Recognition of the Ribosomal Silencing Factor RsfS by a Helical Minibinder

A binder for this site has to satisfy two kinds of surface at once. Much of the patch is greasy and aromatic, built from tryptophan, phenylalanine, tyrosine, leucine and valine side chains that favor close, water-excluding contact. Around and between them lie polar features, among them a histidine, an aspartate and exposed backbone, which call for hydrogen bonds or a matching charge. The target is the ribosomal silencing factor RsfS from the Terrabacteria group, a protein that binds the large ribosomal subunit and hinders its joining with the small one. Everything reported here, structures and binding outcomes alike, was computed from models of the complex and not measured.

Target sequence: MSTHQSLAWALKAANAAEAKKGEDILILDMQDVTLVADYFVIVSGHNVIQVESIADAVEEALAEFGAELLHRSGRDRAHWVLLDYGSVVVHVFTDQERVYYNLERLWGDARWVPRKEAATIGGHVPPGSLAPS

Starting binder, 78 residues: SMMEEFAVIAEKILKELEKLAKEFMEAGGSGEAGYKALEDLLYDAADEIIKKQSPPMRMLLSVQKGRDIDKLMEEVRQ

Here is the predicted structure of the unmutated complex.
């Protein structure tokens, strides 16, 4: 699995989470931190119902994109749902649970991947602004 | 380093899970209710160790936990 394919999966997951009103969405480049995964995608929902809705939407979007789900944790009304795609792992937290995982400060060695690559989904992008330059 | 700490703790968890799965099989455990009970036990045992770790370590170990438990349950069902 190439790094570019894994990043595409991470961006797809982030976009699906945003479409379900997920908040504080981060893509962390884990490649220099651990062998567990290439990218973590982190998203918050307001409550366990929204967390489930976000997780379901991410799973649907990645299945359509051809990614195989290896494992899903967070069984009943979970405050933390984990979707494991191997090279990409998606973490969906309630706002309350997210507090313990202030990832911006705790993962100092991981690179934050700007969602610029997802600009066409997160807003409007004039045709010329995404052209190779 | 975090990678060295992860490896040590992940190995400790895996050895504990393997022990529990072996005890389940030696006790003649089977059936869907039995497998679900074992799976719940494995998650609980792993979580007791993981919840004592720092937040970034908990995230890494939770990914590995899911992978290890799924693999063990496949082996137990065989």
């Amino acid at each position: 699995m190439s790094t570019h394919q894994s990043l595409a999966w991470a961006l797809k997951a982030a976009n699906a989470a945003e479409a379900k009103k997920g908040e504080d969405i981060l893509i962390l480049d884990m490649q220099d931190v651990t062998l567990v995964a290439d990218y973590f995608v982190i998203v918050s929902g307001h409550n366990v119902i929204q967390v489930e809705s976000i997780a379901d939407a991410v799973e649907e979007a990645l299945a359509e994109f051809g990614a195989e789900l290896l494992h899903r944790s967070g069984r009943d009304r979970a405050h933390w749902v984990l979707l494991d795609y191997g090279s990409v792992v998606v973490h969906v937290f309630t706002d309350q649970e997210r507090v313990y995982y202030n990832l911006e400060r705790l993962w100092g060695d991981a690179r934050w991947v700007p969602r610029k690559e997802a600009a066409t989904i997160g807003g409007h992008v004039p045709p010329g602004s995404l052209a190779p330059s | 380093s975090m990678m060295e700490e992860f490896a040590v703790i992940a190995e400790k968890i895996l050895k504990e899970l393997e022990k529990l799965a072996k005890e389940f099989m030696e006790a003649g455990g089977s059936g869907e209710a039995g497998y679900k009970a074992l799976e719940d036990l494995l998650y609980d045992a792993a979580d007791e160790i993981i919840k004592k770790q720092s937040p970034p370590m908990r995230m890494l170990l939770s990914v590995q936990k899911g992978r290890d438990i799924d693999k063990l349950m496949e082996e137990v069902r065989q």

In the starting model, helix 3 of the binder supplied most of the interface. Its M59 lay among the target's F40, W80, H91, F93, Y101, L103 and W107, and its L60 against T34, V36, F40 and W107. P55, P56, S62 and V63 added smaller contacts, while R67 paired with the target's D84 and hydrogen-bonded to the backbone of V36 and G86. Helix 1 contributed M2, M3 and F6, and helix 2 contributed Y43, which shared the target's H71 with D70 of helix 3.

The first candidate combined Y43K, R67E and D70W, and was classified as strongly affinity-reducing by prediction. Y43 and D70 had both hydrogen-bonded to the target's H71, and R67 had bridged to D84. The model gave no reliable placement for the new side chains. A likely contributor is charge, since R67E sets a negative group near the negative D84, but the three substitutions cannot be separated. The starting design was kept.

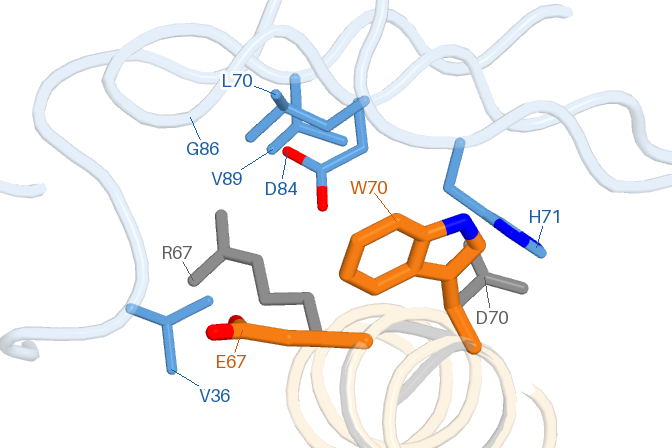
Binder substitutions R67E and D70W in orange, with the earlier side chains in gray and the target's V36, L70, H71, D84, G86 and V89 in blue. Here and below, any dashes link polar atoms that lie close in one sampled model; the discussion ignores those that don't recur across predictions.

Status of P55R: predicted affinity diminished versus the best design so far. P55, on helix 3, had touched the target's Y101 and L106. R55 kept both, added Y100 and hydrogen-bonded to that residue's backbone. The contacts therefore do not explain the loss; one possibility is the cost of burying a charged chain beside greasy and aromatic groups. P55 stayed.

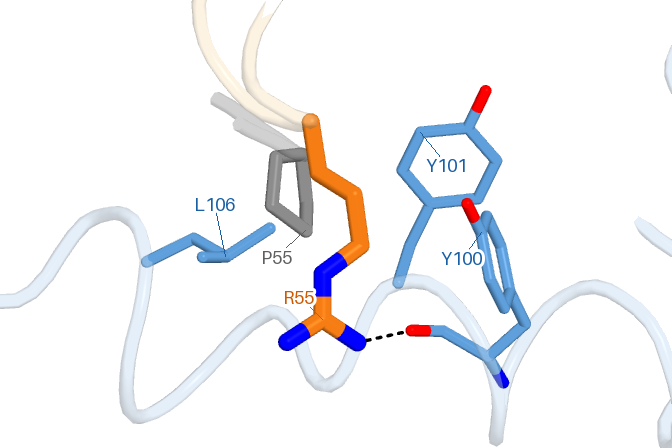
Binder substitution P55R beside the target's Y100, Y101 and L106.

When M3Q, Y43F and R58Q were introduced together into the best design so far, predicted binding to the target improved. On helix 1, M3 had packed against the target's V33; Q3 instead packed against L35 and hydrogen-bonded to its backbone. F43 gave up the hydrogen bond to H71 but still packed on it. On helix 3, R58 had hydrogen-bonded to Y101, and Q58 reached both Y100 and Y101. The added polar contacts may have helped, though no single substitution can claim the gain. All three were carried forward.

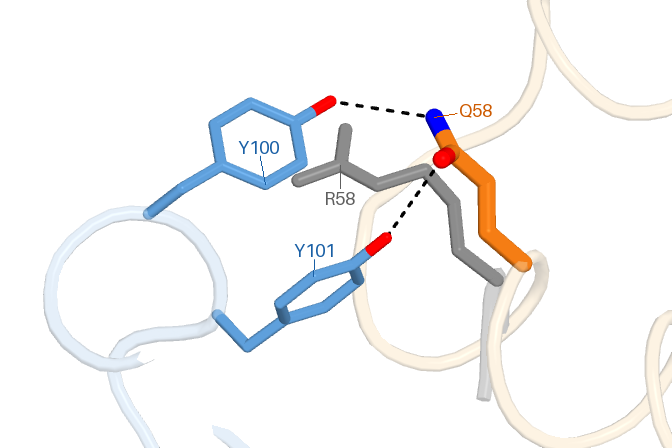
Binder substitution R58Q beside the target's Y100 and Y101.

The next candidate, P56I with L60I and G66Q, all on helix 3, was classified as affinity-reducing by prediction. P56 and L60 had both packed against the target's W107; neither isoleucine did, though both touched M30. M2 lost W107 as well. Q66 packed on H71, which G66 had hardly reached, and F43, M59 and V63 each gained a neighbor. Poorer cover of W107 is a plausible reason for the loss, with the share of each substitution unknown. The best design so far was unchanged.

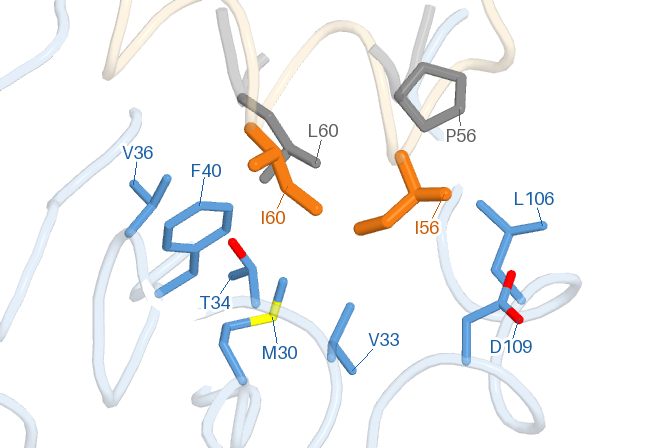
Binder substitutions P56I and L60I near the target's M30, V33, T34, V36, F40, L106 and D109.

Status of P55E, L60N and V63K: predicted affinity greatly diminished versus the best design so far. These helix 3 residues had all made nonpolar contacts, P55 with the target's Y100, Y101 and L106, L60 with T34, V36, F40 and W107, and V63 with V36, L82 and V89. No trustworthy pose emerged for the replacements. Two charges and an amide probably suit such a greasy surface poorly, but the set does not show which did the most harm. None was kept.

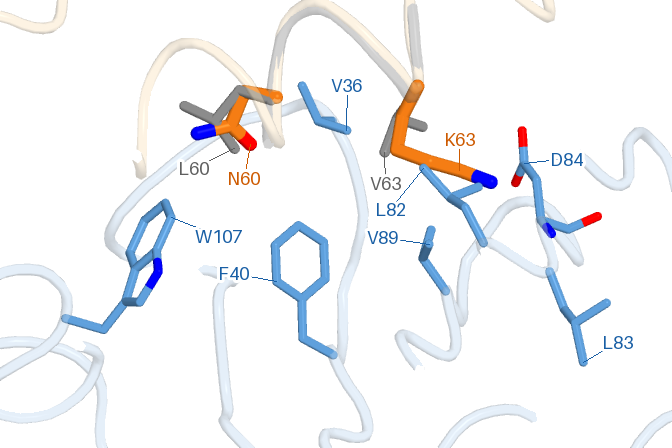
Binder substitutions L60N and V63K near the target's V36, F40, L82, L83, D84, V89 and W107.

When M2F, Q3F and M59S were introduced into the best design so far, predicted binding to the target was greatly weakened. M2 had covered W107, Q3 had held L35 and its backbone, and M59 had filled the space among seven target residues. The model could not place the new side chains with confidence. Serine is much smaller and more polar than methionine, so M59S may have emptied the center of the interface, though the two phenylalanines on helix 1 could also have contributed. The earlier residues stayed.

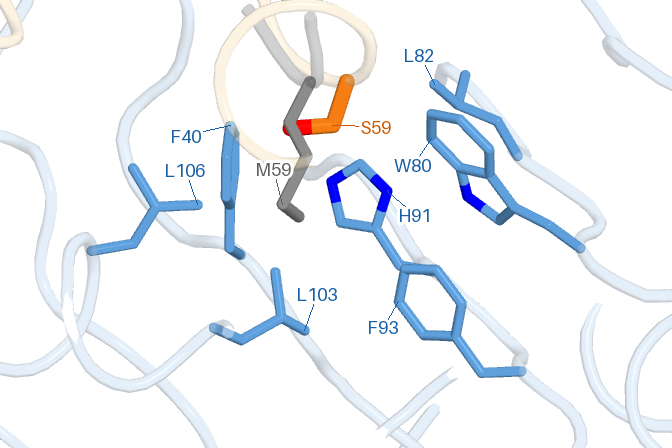
Binder substitution M59S among the target's F40, W80, L82, H91, F93, L103 and L106.

The candidate carrying F6H, Q58I and M59A was classified as affinity-reducing by prediction. H6, on helix 1, made little of the contact that F6 had made with the target's V36. I58 packed on W80 and Y101 but lost the hydrogen bonds to Y100 and Y101. A59 kept only W80 and L103 of methionine's seven partners, and P55 lost L106. The reduced nonpolar contact at residue 59 is a reasonable suspect, not a proven one. The best design so far stood.

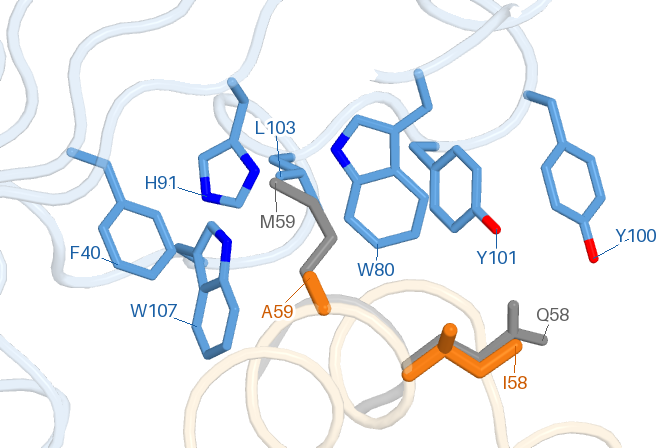
Binder substitutions Q58I and M59A near the target's F40, W80, H91, Y100, Y101, L103 and W107.

Status of Q58Y: predicted affinity greatly diminished versus the best design so far. Q58 had hydrogen-bonded to the target's Y100 and Y101. Y58 held no lasting contact with the target, and the binder adopted a different pose. The bulk of the aromatic ring may not fit here. As the only change, Q58Y accounts for the whole predicted loss, and Q58 was retained.

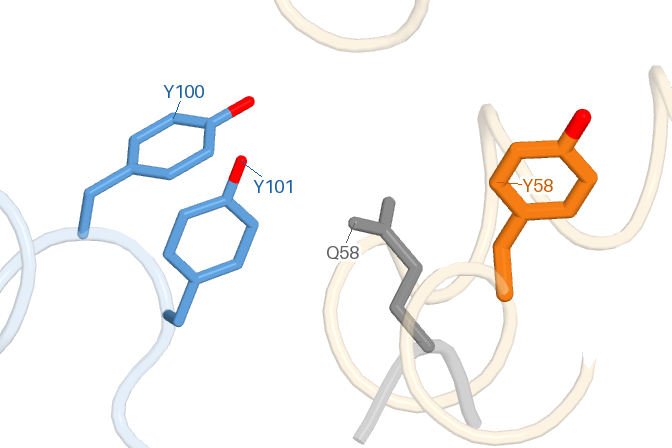
Binder substitution Q58Y beside the target's Y100 and Y101.

When P55K, L60E and S62D were introduced into the best design so far, predicted binding to the target was greatly weakened. On helix 3, K55 kept Y100 but lost Y101 and L106. E60 hydrogen-bonded to T34 but gave up V36, F40 and W107. D62 still packed on W80 and formed a salt bridge with R75. The new polar contacts evidently did not make up for the whole change, perhaps because nonpolar contact was lost at 55 and 60. The set was set aside.

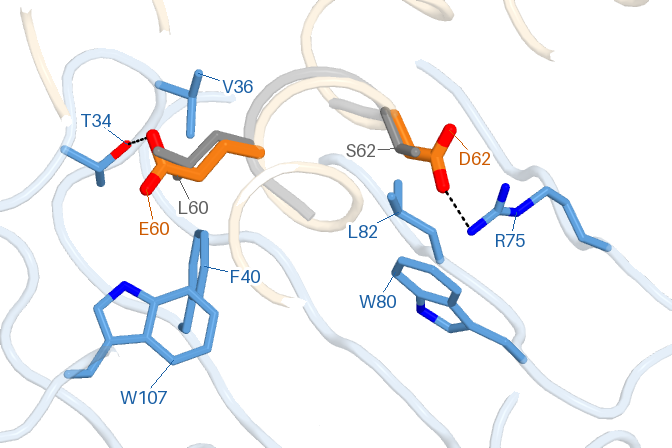
Binder substitutions L60E and S62D near the target's T34, V36, F40, R75, W80, L82 and W107.

F43L, on helix 2, was classified as affinity-neutral by prediction. F43 had packed on the target's H71; L43 made no lasting contact, and M2 no longer touched W107. The near-equal result suggests that the aromatic contact at 43 contributed little by itself. With no gain to carry forward, F43 remained.

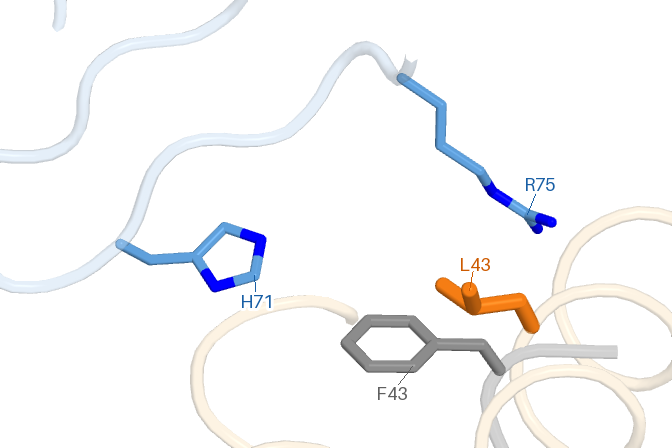
Binder substitution F43L near the target's H71 and R75.

Status of F43W, M59K and D70L: predicted affinity greatly diminished versus the best design so far. The exchanges removed a phenylalanine packed on H71, the methionine among seven target residues, and an aspartate hydrogen-bonded to H71. No dependable placement was found for the new side chains. Setting a charge in the mostly nonpolar surroundings of M59 is a likely cost, but the others may share the blame. The best design so far was untouched.

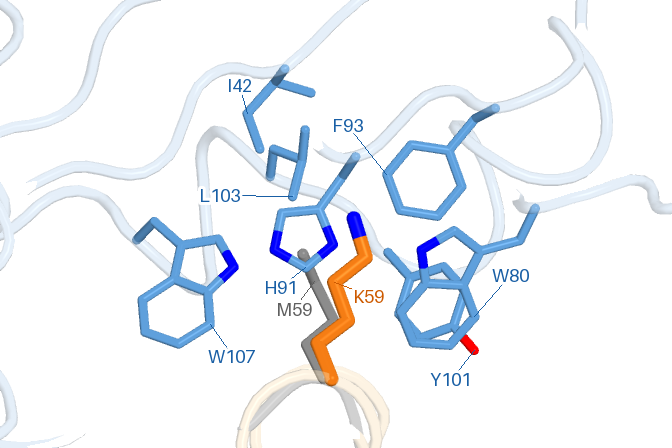
Binder substitution M59K among the target's I42, W80, H91, F93, Y101, L103 and W107.

When Q58K was introduced into the best design so far, predicted binding to the target was left essentially unchanged. K58 kept the hydrogen bond to the target's Y100, lost the one to Y101, and packed on both tyrosines. A long, flexible polar chain may be what matters here, more than the particular group at its end. Q58 was kept.

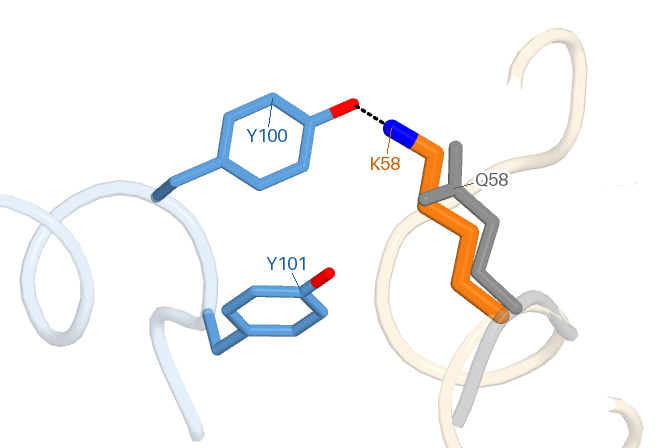
Binder substitution Q58K beside the target's Y100 and Y101.

L60N, tested alone, was classified as affinity-reducing by prediction. N60 hydrogen-bonded to the target's T34 and still packed on T34 and V36, but it lost F40 and W107, while D70 gained packing on H71. Asparagine is smaller and more polar than leucine, and its hydrogen bond probably did not repay the lost nonpolar contact. L60 stayed in place.

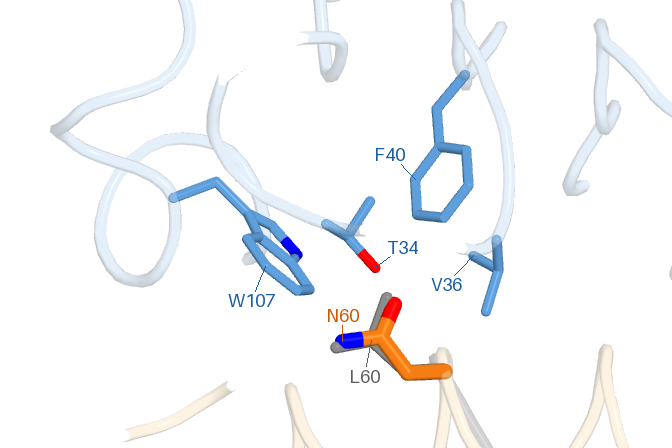
Binder substitution L60N near the target's T34, V36, F40 and W107.

Status of S62F, G66N and R67W: predicted affinity greatly diminished versus the best design so far. On helix 3, F62 packed on W80 and L82, and N66 packed on H71. W67 packed on L70, but the salt bridge to D84 and the hydrogen bonds to the backbone of V36 and G86 were gone. Losing that charged anchor is a plausible main cause, though the trio does not isolate it. The original three residues remained.

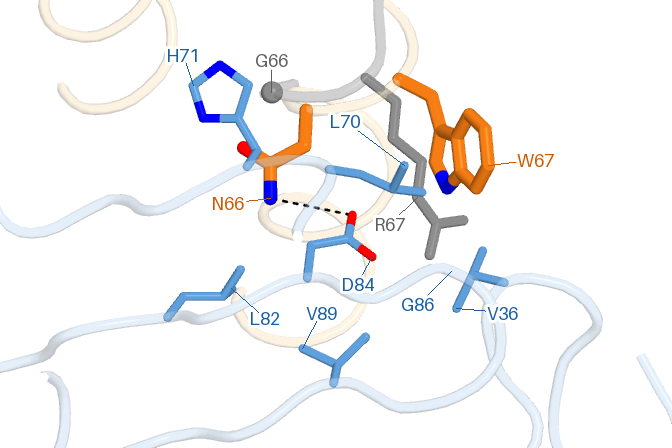
Binder substitutions G66N and R67W near the target's V36, L70, H71, L82, D84, G86 and V89.

When G66T was introduced into the best design so far, predicted binding to the target was weakened. T66 packed on H71, which G66 had scarcely touched, while P55 lost L106. The extra contact did not bring a gain; the added bulk may have slightly disturbed the fit of helix 3, but the contacts do not settle the matter. G66 was retained.

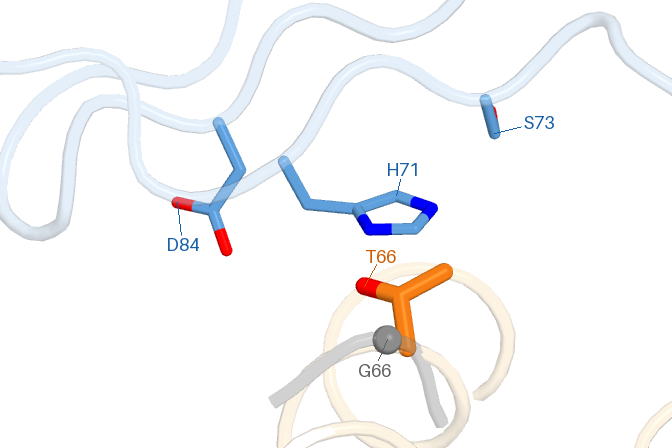
Binder substitution G66T near the target's H71, S73 and D84.

K15P, on helix 1, was classified as affinity-enhancing by prediction. Neither K15 nor P15 had a lasting contact with the target, and the only listed change was that Q3 now packed on T34. The contacts do not explain the gain. Because proline usually disfavors the interior of a helix, this result deserves particular caution. K15P was carried forward.

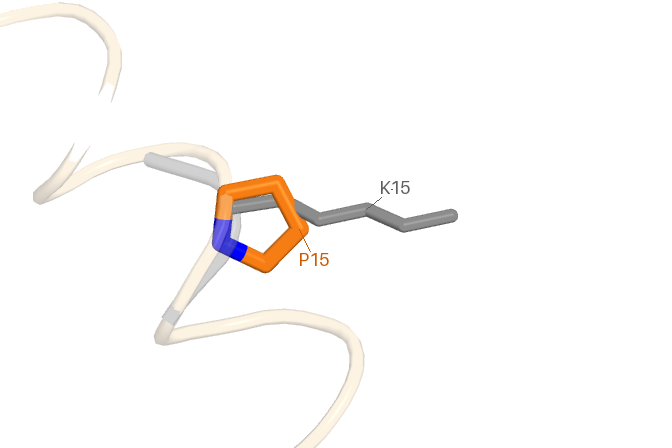
Binder substitution K15P, with no target residue near enough to be drawn.

The best design overall therefore carries M3Q, K15P, Y43F and R58Q, and its predicted binding is better than that of the starting design.

Final binder: SMQEEFAVIAEKILPELEKLAKEFMEAGGSGEAGYKALEDLLFDAADEIIKKQSPPMQMLLSVQKGRDIDKLMEEVRQ

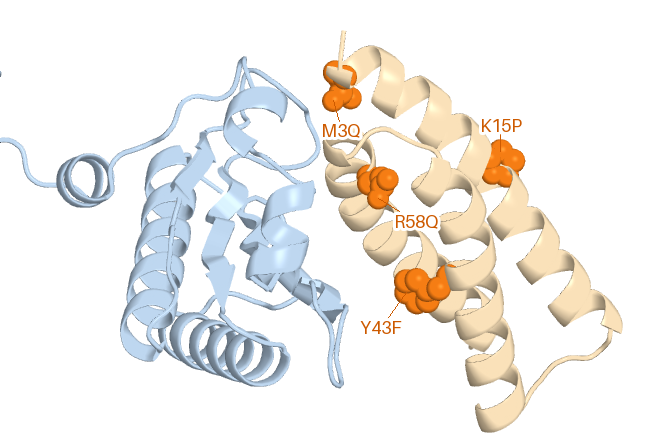
The whole final complex, with the target in pale blue, the binder in pale orange and the side chains that differ from the start as orange spheres.

Taken together, the predictions favor a binder whose helix 3 presents a nonpolar core to the target. Position 59 makes the broadest contact and appears to want a long, nonpolar side chain such as methionine; alanine, serine and lysine all appeared in weakened candidates, though always with other changes. Position 60 favors leucine over asparagine, as the single substitution showed, and isoleucine and glutamate fared no better in combination. Proline at 55 was preferred to arginine, and lysine and glutamate there also came in losing sets. V63 probably needs to stay nonpolar, on the evidence of one combined candidate.

The polar requirements are more local. R67 suits the target's D84 and nearby backbone, and replacing it with glutamate or tryptophan accompanied large predicted losses. Position 58 accepts glutamine or lysine facing Y100 and Y101, but not tyrosine. Position 43 tolerates phenylalanine or leucine, so its contact with H71 seems a minor one. D70, which also meets H71, was replaced only in losing combinations. Glycine is favored at 66, where threonine alone was worse despite touching H71. The predictions thus advise against placing charge in the greasy center, removing the arginine that meets D84, or adding bulk merely to gain a contact. The benefit of P15 remains unexplained and is best treated as particular to this design.